Scientist: What is the target?

Colleague: A helix-turn-helix domain from Pseudomonadota. The site is mostly helical, with nonpolar patches flanked by charged and polar side chains.

Scientist: The target sequence is MIAGREVISSIEALMQARTLYRDANLTLGRLARRAGIPARQISGAINRTTGKNVSQYVNEFRIAEACQLLQSTDKPVAAIMFEAGFQTKSNFNREFRRVTGLSPVEWRQQKSGAA

The starting binder, a nanobody numbered sequentially along its chain, is QVQLVESGGGLVQAGGSLRLSCAVSGRTSSINAVGWFRQAPGKEREFVATIRWSDGSTLYADSVKGRFTISRDTAKNMVFLQMNSLKIEDTALYYCAVNELPITVLLNRSDFYDYWGQGTQVTVSS

A model of the two together, with the target as the first chain:
Amino acid sequence: MIAGREVISSIEALMQARTLYRDANLTLGRLARRAGIPARQISGAINRTTGKNVSQYVNEFRIAEACQLLQSTDKPVAAIMFEAGFQTKSNFNREFRRVTGLSPVEWRQQKSGAA
Amino acid sequence: QVQLVESGGGLVQAGGSLRLSCAVSGRTSSINAVGWFRQAPGKEREFVATIRWSDGSTLYADSVKGRFTISRDTAKNMVFLQMNSLKIEDTALYYCAVNELPITVLLNRSDFYDYWGQGTQVTVSS
């Protein structure tokens, strides 16, 4: 159904208008209520369009935030993890590597040019 | 190692249309998205629209939704912004920018974009 791209665009805009992804307690249910779109439509659209589940999709925003903070600040990795909306180091490290192919430390070193 | 050149700006009457172009060159294999941002005098740079390079998925600022259309031509490494129903508040210096993060989501903050053009002026008159 072509409406999947419209759902994704709405969710991407909503997610970033208030940085909802930073909320570690964000759920599909809360996202659906904020968007005014049934939860099944959101999860289906995300899966059809990206091949990802909702959690992986939300985590991409969080990893993008973490990447930016690693590049632009000297904050400890643990502080950045929490600011981006992750609650555990294991989940953060797994998702960071899934998305970027690197560890957070490797990312910072590569982007900062610190030699 | 990505270079961006905007063109197509100019003076146009309110209600009119204008088409901006962005030529992308250099190392284009790492591009995730190309976006348009704008900055009016005395204001902060604001997001306009972005398009994912791989599949053409789009994201728009609420202020331009329904009036502006972003598109891309991957064979020519070009991105376009078709601006219809222009308003005086659309007056700004328009920049294209590249995001290189290896993600599938589209991002609307300027600090996520790594390379920037010099900008093209759009002036909407009454």
């Amino acid at each position: 159904m072509i409406a999947g791209r419209e759902v994704i665009s709405s969710i991407e805009a909503l997610m970033q208008a208030r940085t909802l992804y930073r909320d570690a307690n964000l759920t599909l249910g809360r996202l659906a209520r904020r968007a005014g779109i049934p939860a099944r439509q959101i999860s289906g659209a995300i899966n059809r369009t990206t091949g990802k589940n909702v959690s992986q999709y939300v985590n991409e925003f969080r990893i993008a935030e973490a990447c930016q903070l690693l590049q632009s600040t000297d904050k400890p990795v643990a502080a950045i993890m929490f600011e981006a909306g992750f609650q555990t180091k294991s989940n953060f490290n797994r998702e960071f590597r899934r998305v970027t192919g690197l560890s957070p430390v490797e990312w910072r070193q590569q982007k900062s040019g610190a030699a | 190692q990505v270079q961006l050149v905007e063109s197509g700006g100019g003076l146009v009457q309110a209600g009119g249309s204008l088409r901006l172009s962005c030529a992308v060159s250099g190392r284009t294999s790492s591009i995730n998205a190309v976006g348009w941002f704008r900055q009016a005098p005395g204001k902060e740079r604001e997001f306009v629209a972005t398009i994912r390079w791989s599949d053409g998925s789009t994201l728009y600022a609420d202020s331009v939704k329904g009036r502006f259309t972003i598109s891309r031509d991957t064979a020519k490494n070009m991105v376009f912004l078709q601006m219809n129903s222009l308003k005086i508040e659309d007056t700004a210096l328009y920049y294209c920018a590249v995001n290189e993060l290896p993600i599938t989501v589209l991002l609307n903050r300027s600090d996520f974009y790594d390379y920037w053009g010099q900008g093209t002026q759009v002036t909407v008159s009454s």

Colleague: It binds mainly through its CDR3 loop in the model, with help from CDR2. All structures and outcomes here are computed, not measured.

Scientist: What does I103M+L106F+D111H do in CDR3?

Colleague: It is a large predicted loss, with no reliable pose. Originally, Ile103 only grazes the target, Leu106 hydrogen-bonds through its backbone to target Glu12 and Gln16, and Asp111 bonds to target Gln68. No single change can be blamed.

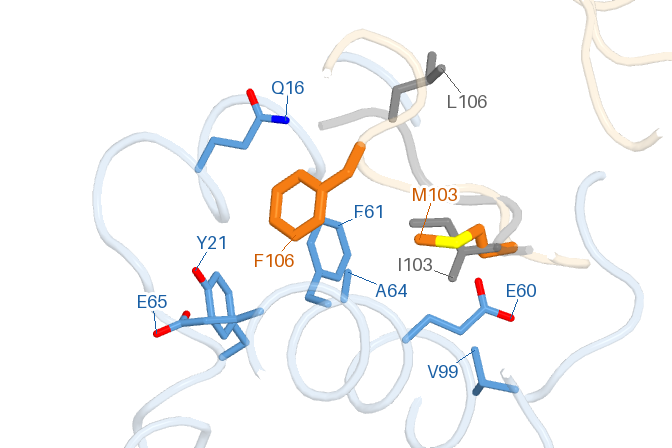
L106F and I103M near target Gln16, Glu60 and Phe61, with old side chains gray, new ones orange and target residues blue. Here and below, any dashes link polar atoms that lie close in one sampled model; the text follows the consensus of the predictions, so the two can differ.

Scientist: And P102F?

Colleague: The model makes binding much less likely and cannot place the nanobody confidently. Pro102 rests against target Thr100, and its rigid ring may shape the loop in a way phenylalanine cannot.

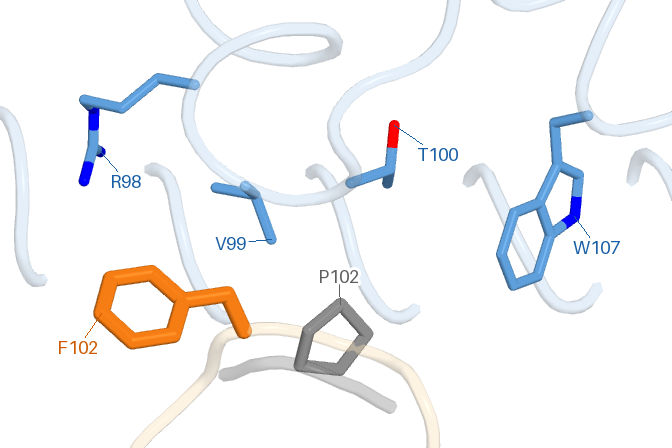
P102F near target Val99, Thr100 and Trp107.

Scientist: What about S57V+T58S+P102A?

Colleague: Binding is predicted to weaken greatly, again without a dependable pose. In the starting CDR2, Ser57 brushes target Arg5, and Thr58's backbone bonds to target Ser9. Losing Pro102 may matter again, but this trial doesn't isolate it.

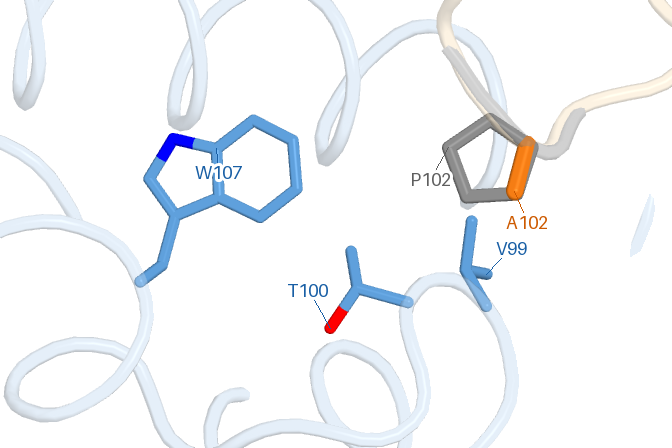
P102A beside target Val99, Thr100 and Trp107.

Scientist: How does I103L+L106F+L107W fare?

Colleague: It is predicted to destabilize the complex severely, leaving the pose uncertain. Leu106 normally lies against target Glu12, and Leu107 against target Phe61 and Ala64. Aromatic rings might crowd those spots.

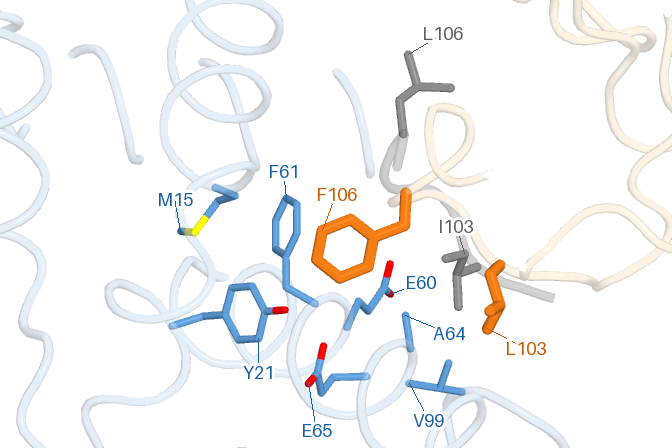
L106F and I103L near target Tyr21, Glu60 and Phe61.

Scientist: And N108P?

Colleague: That is predicted to bind more weakly. Proline still touches target Gln16 but loses Asn108's backbone bond to it, plausibly because proline has no amide hydrogen. The binder's Leu106 also loses its bond to Gln16.

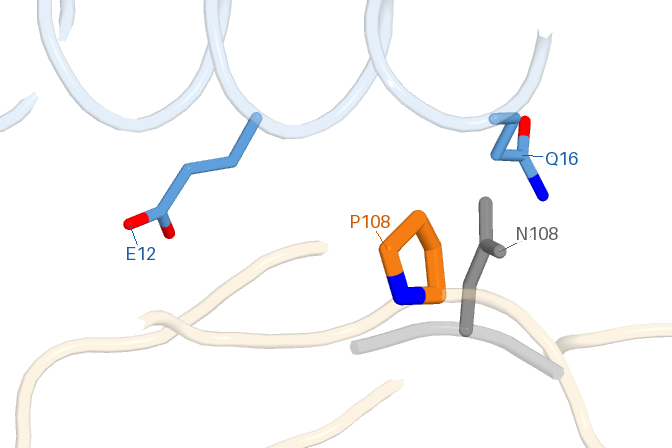
N108P beside target Glu12 and Gln16.

Scientist: What happens with L107A?

Colleague: Binding becomes far less likely by the model, and no convincing pose emerges. Alanine is probably too short to cover target Phe61 and Ala64 as leucine does.

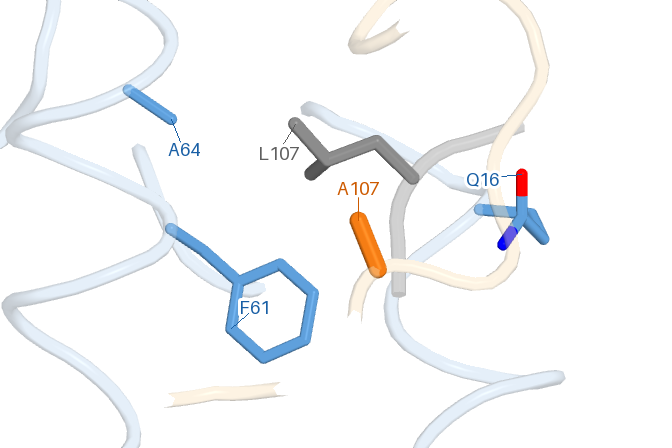
L107A near target Gln16, Phe61 and Ala64.

Scientist: And T58H+N108R+D111P?

Colleague: A predicted gain, so this becomes the working design. Arg108 keeps the backbone bond to target Gln16 and also reaches target Ala13. Pro111 lies against target Gln68 without aspartate's hydrogen bond, while His58 gives up the bond to target Ser9. Elsewhere, the binder's Thr104 and Arg109 pick up target Thr50 and Thr19 respectively, and Pro102 leaves target Thr100. The credit cannot be divided.

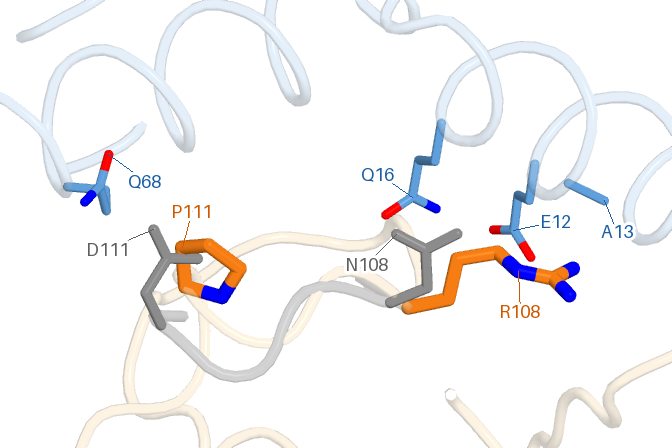
N108R and D111P with target Ala13, Gln16 and Gln68.

Scientist: What does A33L do, in CDR1?

Colleague: It is predicted to strengthen binding and is carried forward. Neither alanine nor leucine holds a lasting contact with the target, so the contacts don't explain it.

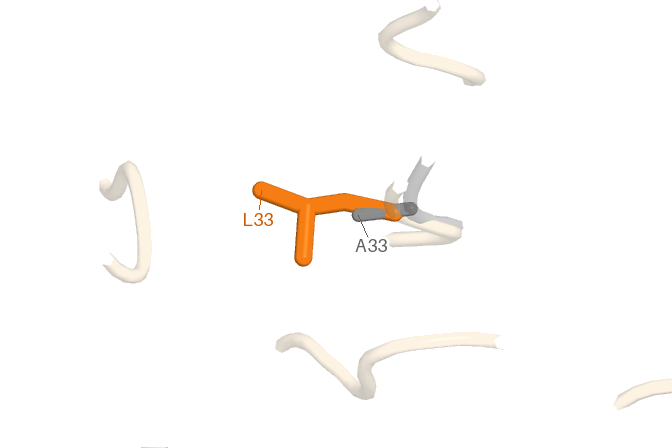
A33L, with no target residue close enough to draw.

Scientist: How about I103Y?

Colleague: Predicted binding is much weaker. Ile103 now sits against target Glu60, whereas tyrosine lies on target Ala64 and Val99. The binder's Leu101 loses its contacts with target Ala64 and Cys67, so the ring may be displacing a useful neighbor.

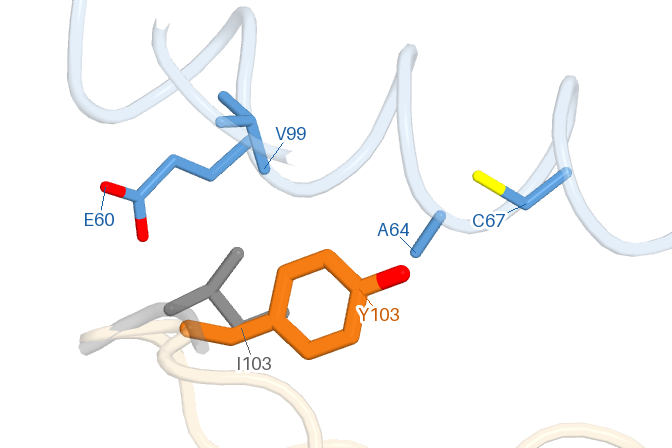
I103Y among target Glu60, Ala64, Cys67 and Val99.

Scientist: And V105I?

Colleague: A large predicted loss. Val105 nestles against target Tyr57, Glu60 and Phe61, with a backbone bond to Glu60. Isoleucine loses Tyr57 and that bond and touches target Glu12, whose bond to the Leu106 backbone disappears. One extra methyl group seems enough to push the loop out of place.

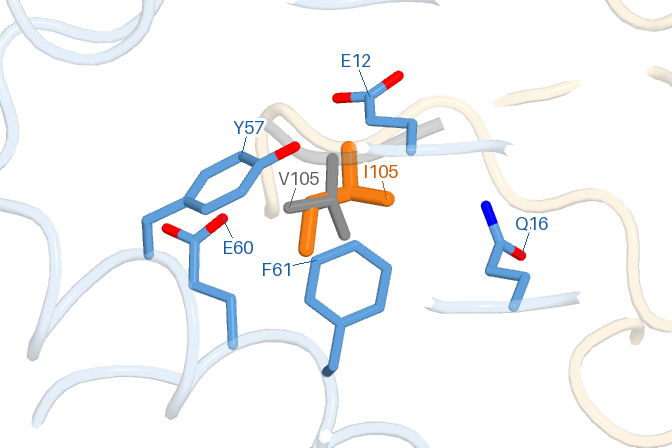
V105I among target Glu12, Tyr57, Glu60 and Phe61.

Scientist: What about R109S?

Colleague: It is predicted to destabilize the complex considerably. Arg109 forms a salt bridge with target Glu65, hydrogen-bonds to target Tyr21 and lies along target Gln16 and Thr19. Serine merely grazes Gln16. Arginine's reach and charge apparently outweigh any repulsion from nearby target Arg22.

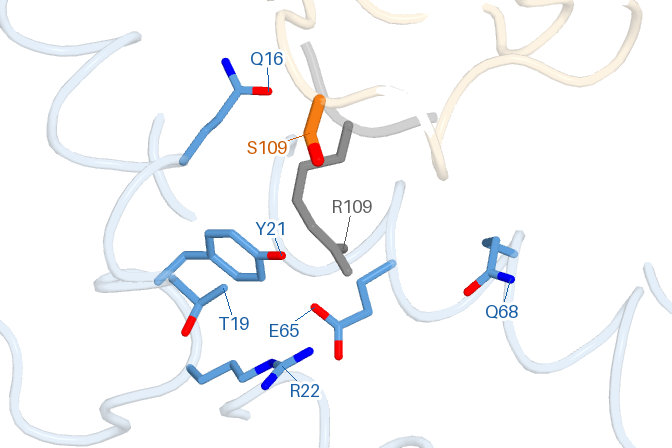
R109S near target Tyr21, Arg22 and Glu65.

Scientist: And T104N+V105F+R108K?

Colleague: By the model it is much less likely to bind, and its pose is unresolved. In the working design, Thr104 bonds to target Glu60 through both backbone and side chain. Asparagine may disturb that, and phenylalanine may overfill Val105's space, but neither effect can be separated from the lysine's.

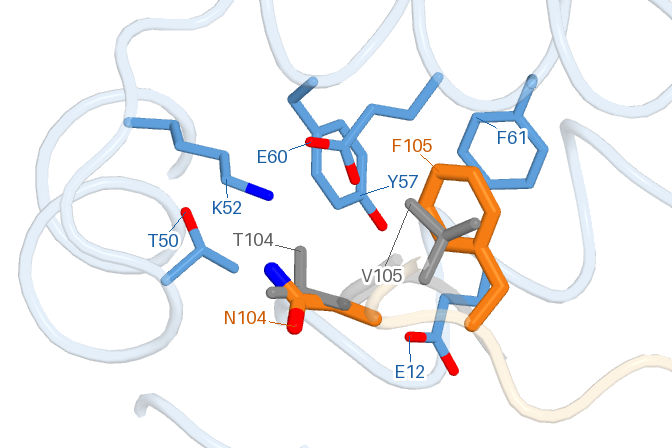
V105F and T104N near target Thr50, Tyr57, Glu60 and Phe61.

Scientist: What comes of L33N+H58T+R108N?

Colleague: It is predicted to bind far more weakly. Position 33 stays off the interface, and 58 still only brushes target Ser9. Asn108 keeps the backbone bond to target Gln16 but lacks arginine's Ala13 contact. The Val105 and Leu106 backbones lose their bonds to target Glu60 and Glu12 respectively, suggesting a shifted loop.

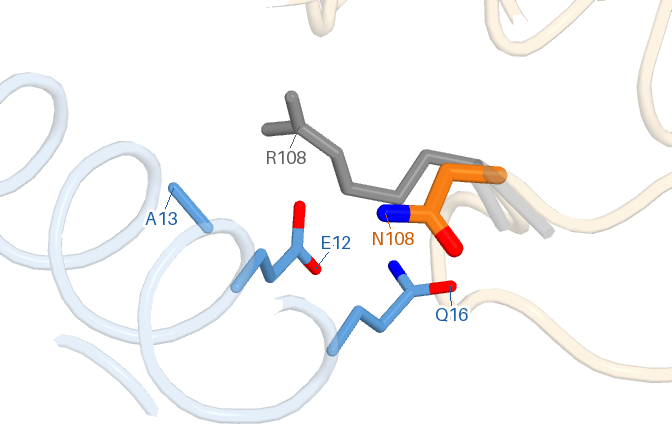
R108N beside target Glu12, Ala13 and Gln16.

Scientist: And I103L+L107K+F112N?

Colleague: The predicted loss is large, with no trustworthy pose. Leu107 and Phe112 both cover target Ala64, and Phe112 extends to target Glu65 and Gln68. Polar replacements probably suit this patch poorly, though the change at 103 could contribute.

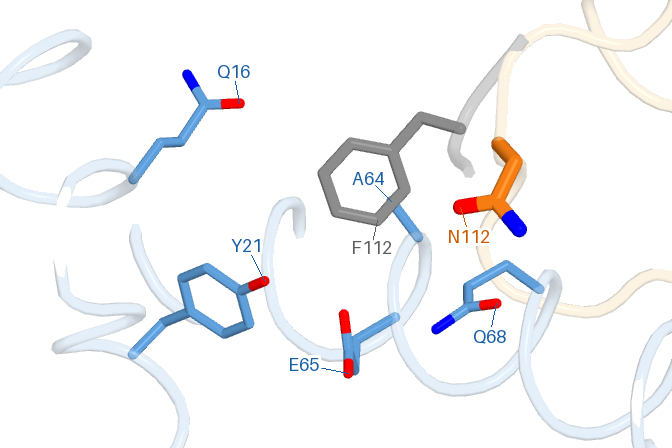
F112N, with the variant laid onto the earlier design's pose, near target Ala64, Glu65 and Gln68.

Scientist: How does L106Y+R108H+R109Q do?

Colleague: It is predicted to weaken binding sharply. Tyr106 and His108 both lose their backbone bonds to target Gln16, although the histidine side chain bonds to it. Gln109 bonds to target Arg18 and the Gln16 backbone, giving up Tyr21 and the Glu65 salt bridge. The new bonds apparently don't compensate.

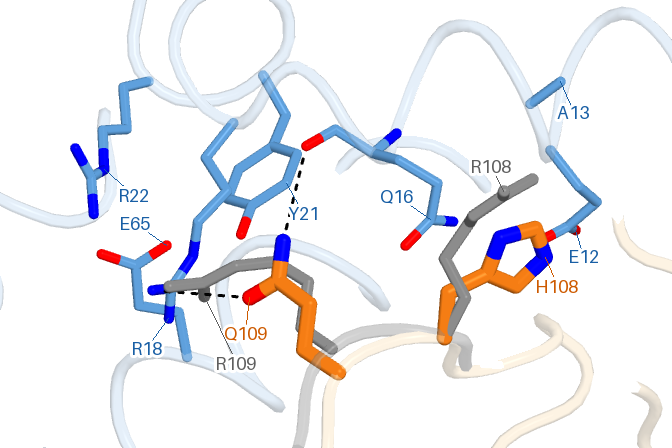
R109Q and R108H near target Gln16, Arg18, Tyr21 and Glu65.

Scientist: And R108S?

Colleague: That is predicted to bind more tightly, and it joins the working design. Serine gives up arginine's packing on target Ala13 and Gln16, but keeps the backbone bond to Gln16 and adds another through its hydroxyl. A short polar side chain seems well placed to meet that amide.

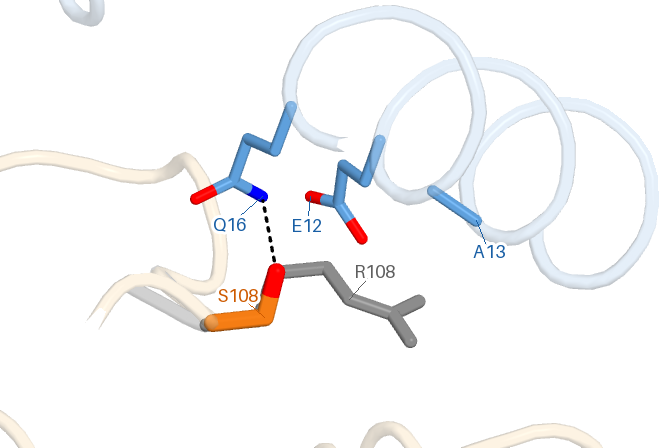
R108S beside target Glu12, Ala13 and Gln16.

Scientist: What about R52K+L59Y+R109G?

Colleague: A large predicted loss. The binder's position 52 makes no stable contact either way, and Tyr59 trades leucine's contact with target Ser9 for Ala13 and Gln16. Glycine loses everything Arg109 held, and the backbone bonds from Val105 to target Glu60 and Leu106 to target Glu12 vanish. Given R109S, the missing arginine is a likely contributor.

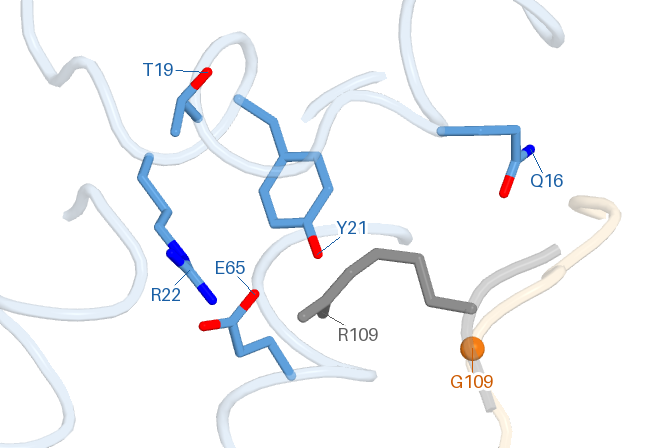
R109G near target Tyr21, Arg22 and Glu65.

Scientist: Which design comes out best overall?

Colleague: The one carrying A33L+T58H+N108S+D111P relative to the start. It is predicted to bind far more tightly, with a confidently modelled interface.

Its sequence is QVQLVESGGGLVQAGGSLRLSCAVSGRTSSINLVGWFRQAPGKEREFVATIRWSDGSHLYADSVKGRFTISRDTAKNMVFLQMNSLKIEDTALYYCAVNELPITVLLSRSPFYDYWGQGTQVTVSS

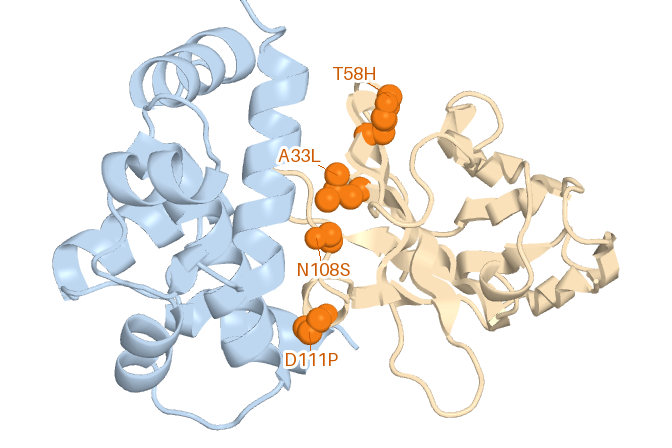
The final complex, with the target pale blue, the binder pale orange and side chains that differ from the start as orange spheres.

Scientist: So what does this target want from a binder?

Colleague: The predictions favor a closely fitted CDR3 whose backbone, from positions 104 to 108, hydrogen-bonds to target Glu60, Glu12 and Gln16. Thr104 adds a hydroxyl for Glu60, and compact Val105 fits against target Tyr57 and Phe61. Nonpolar Leu101, Leu107 and Phe112 cover the patch around target Ala64. Position 108 does best with a small hydrogen-bonding side chain, serine, while 109 needs arginine's length and charge for target Glu65 and Tyr21. Leu33 is favored for reasons the contacts don't show, and His58 and Pro111 are supported only as part of a combination.

The predictions argue against replacing Pro102, adding bulk at 103 or 105, shortening Leu107 or Arg109, and putting proline at 108.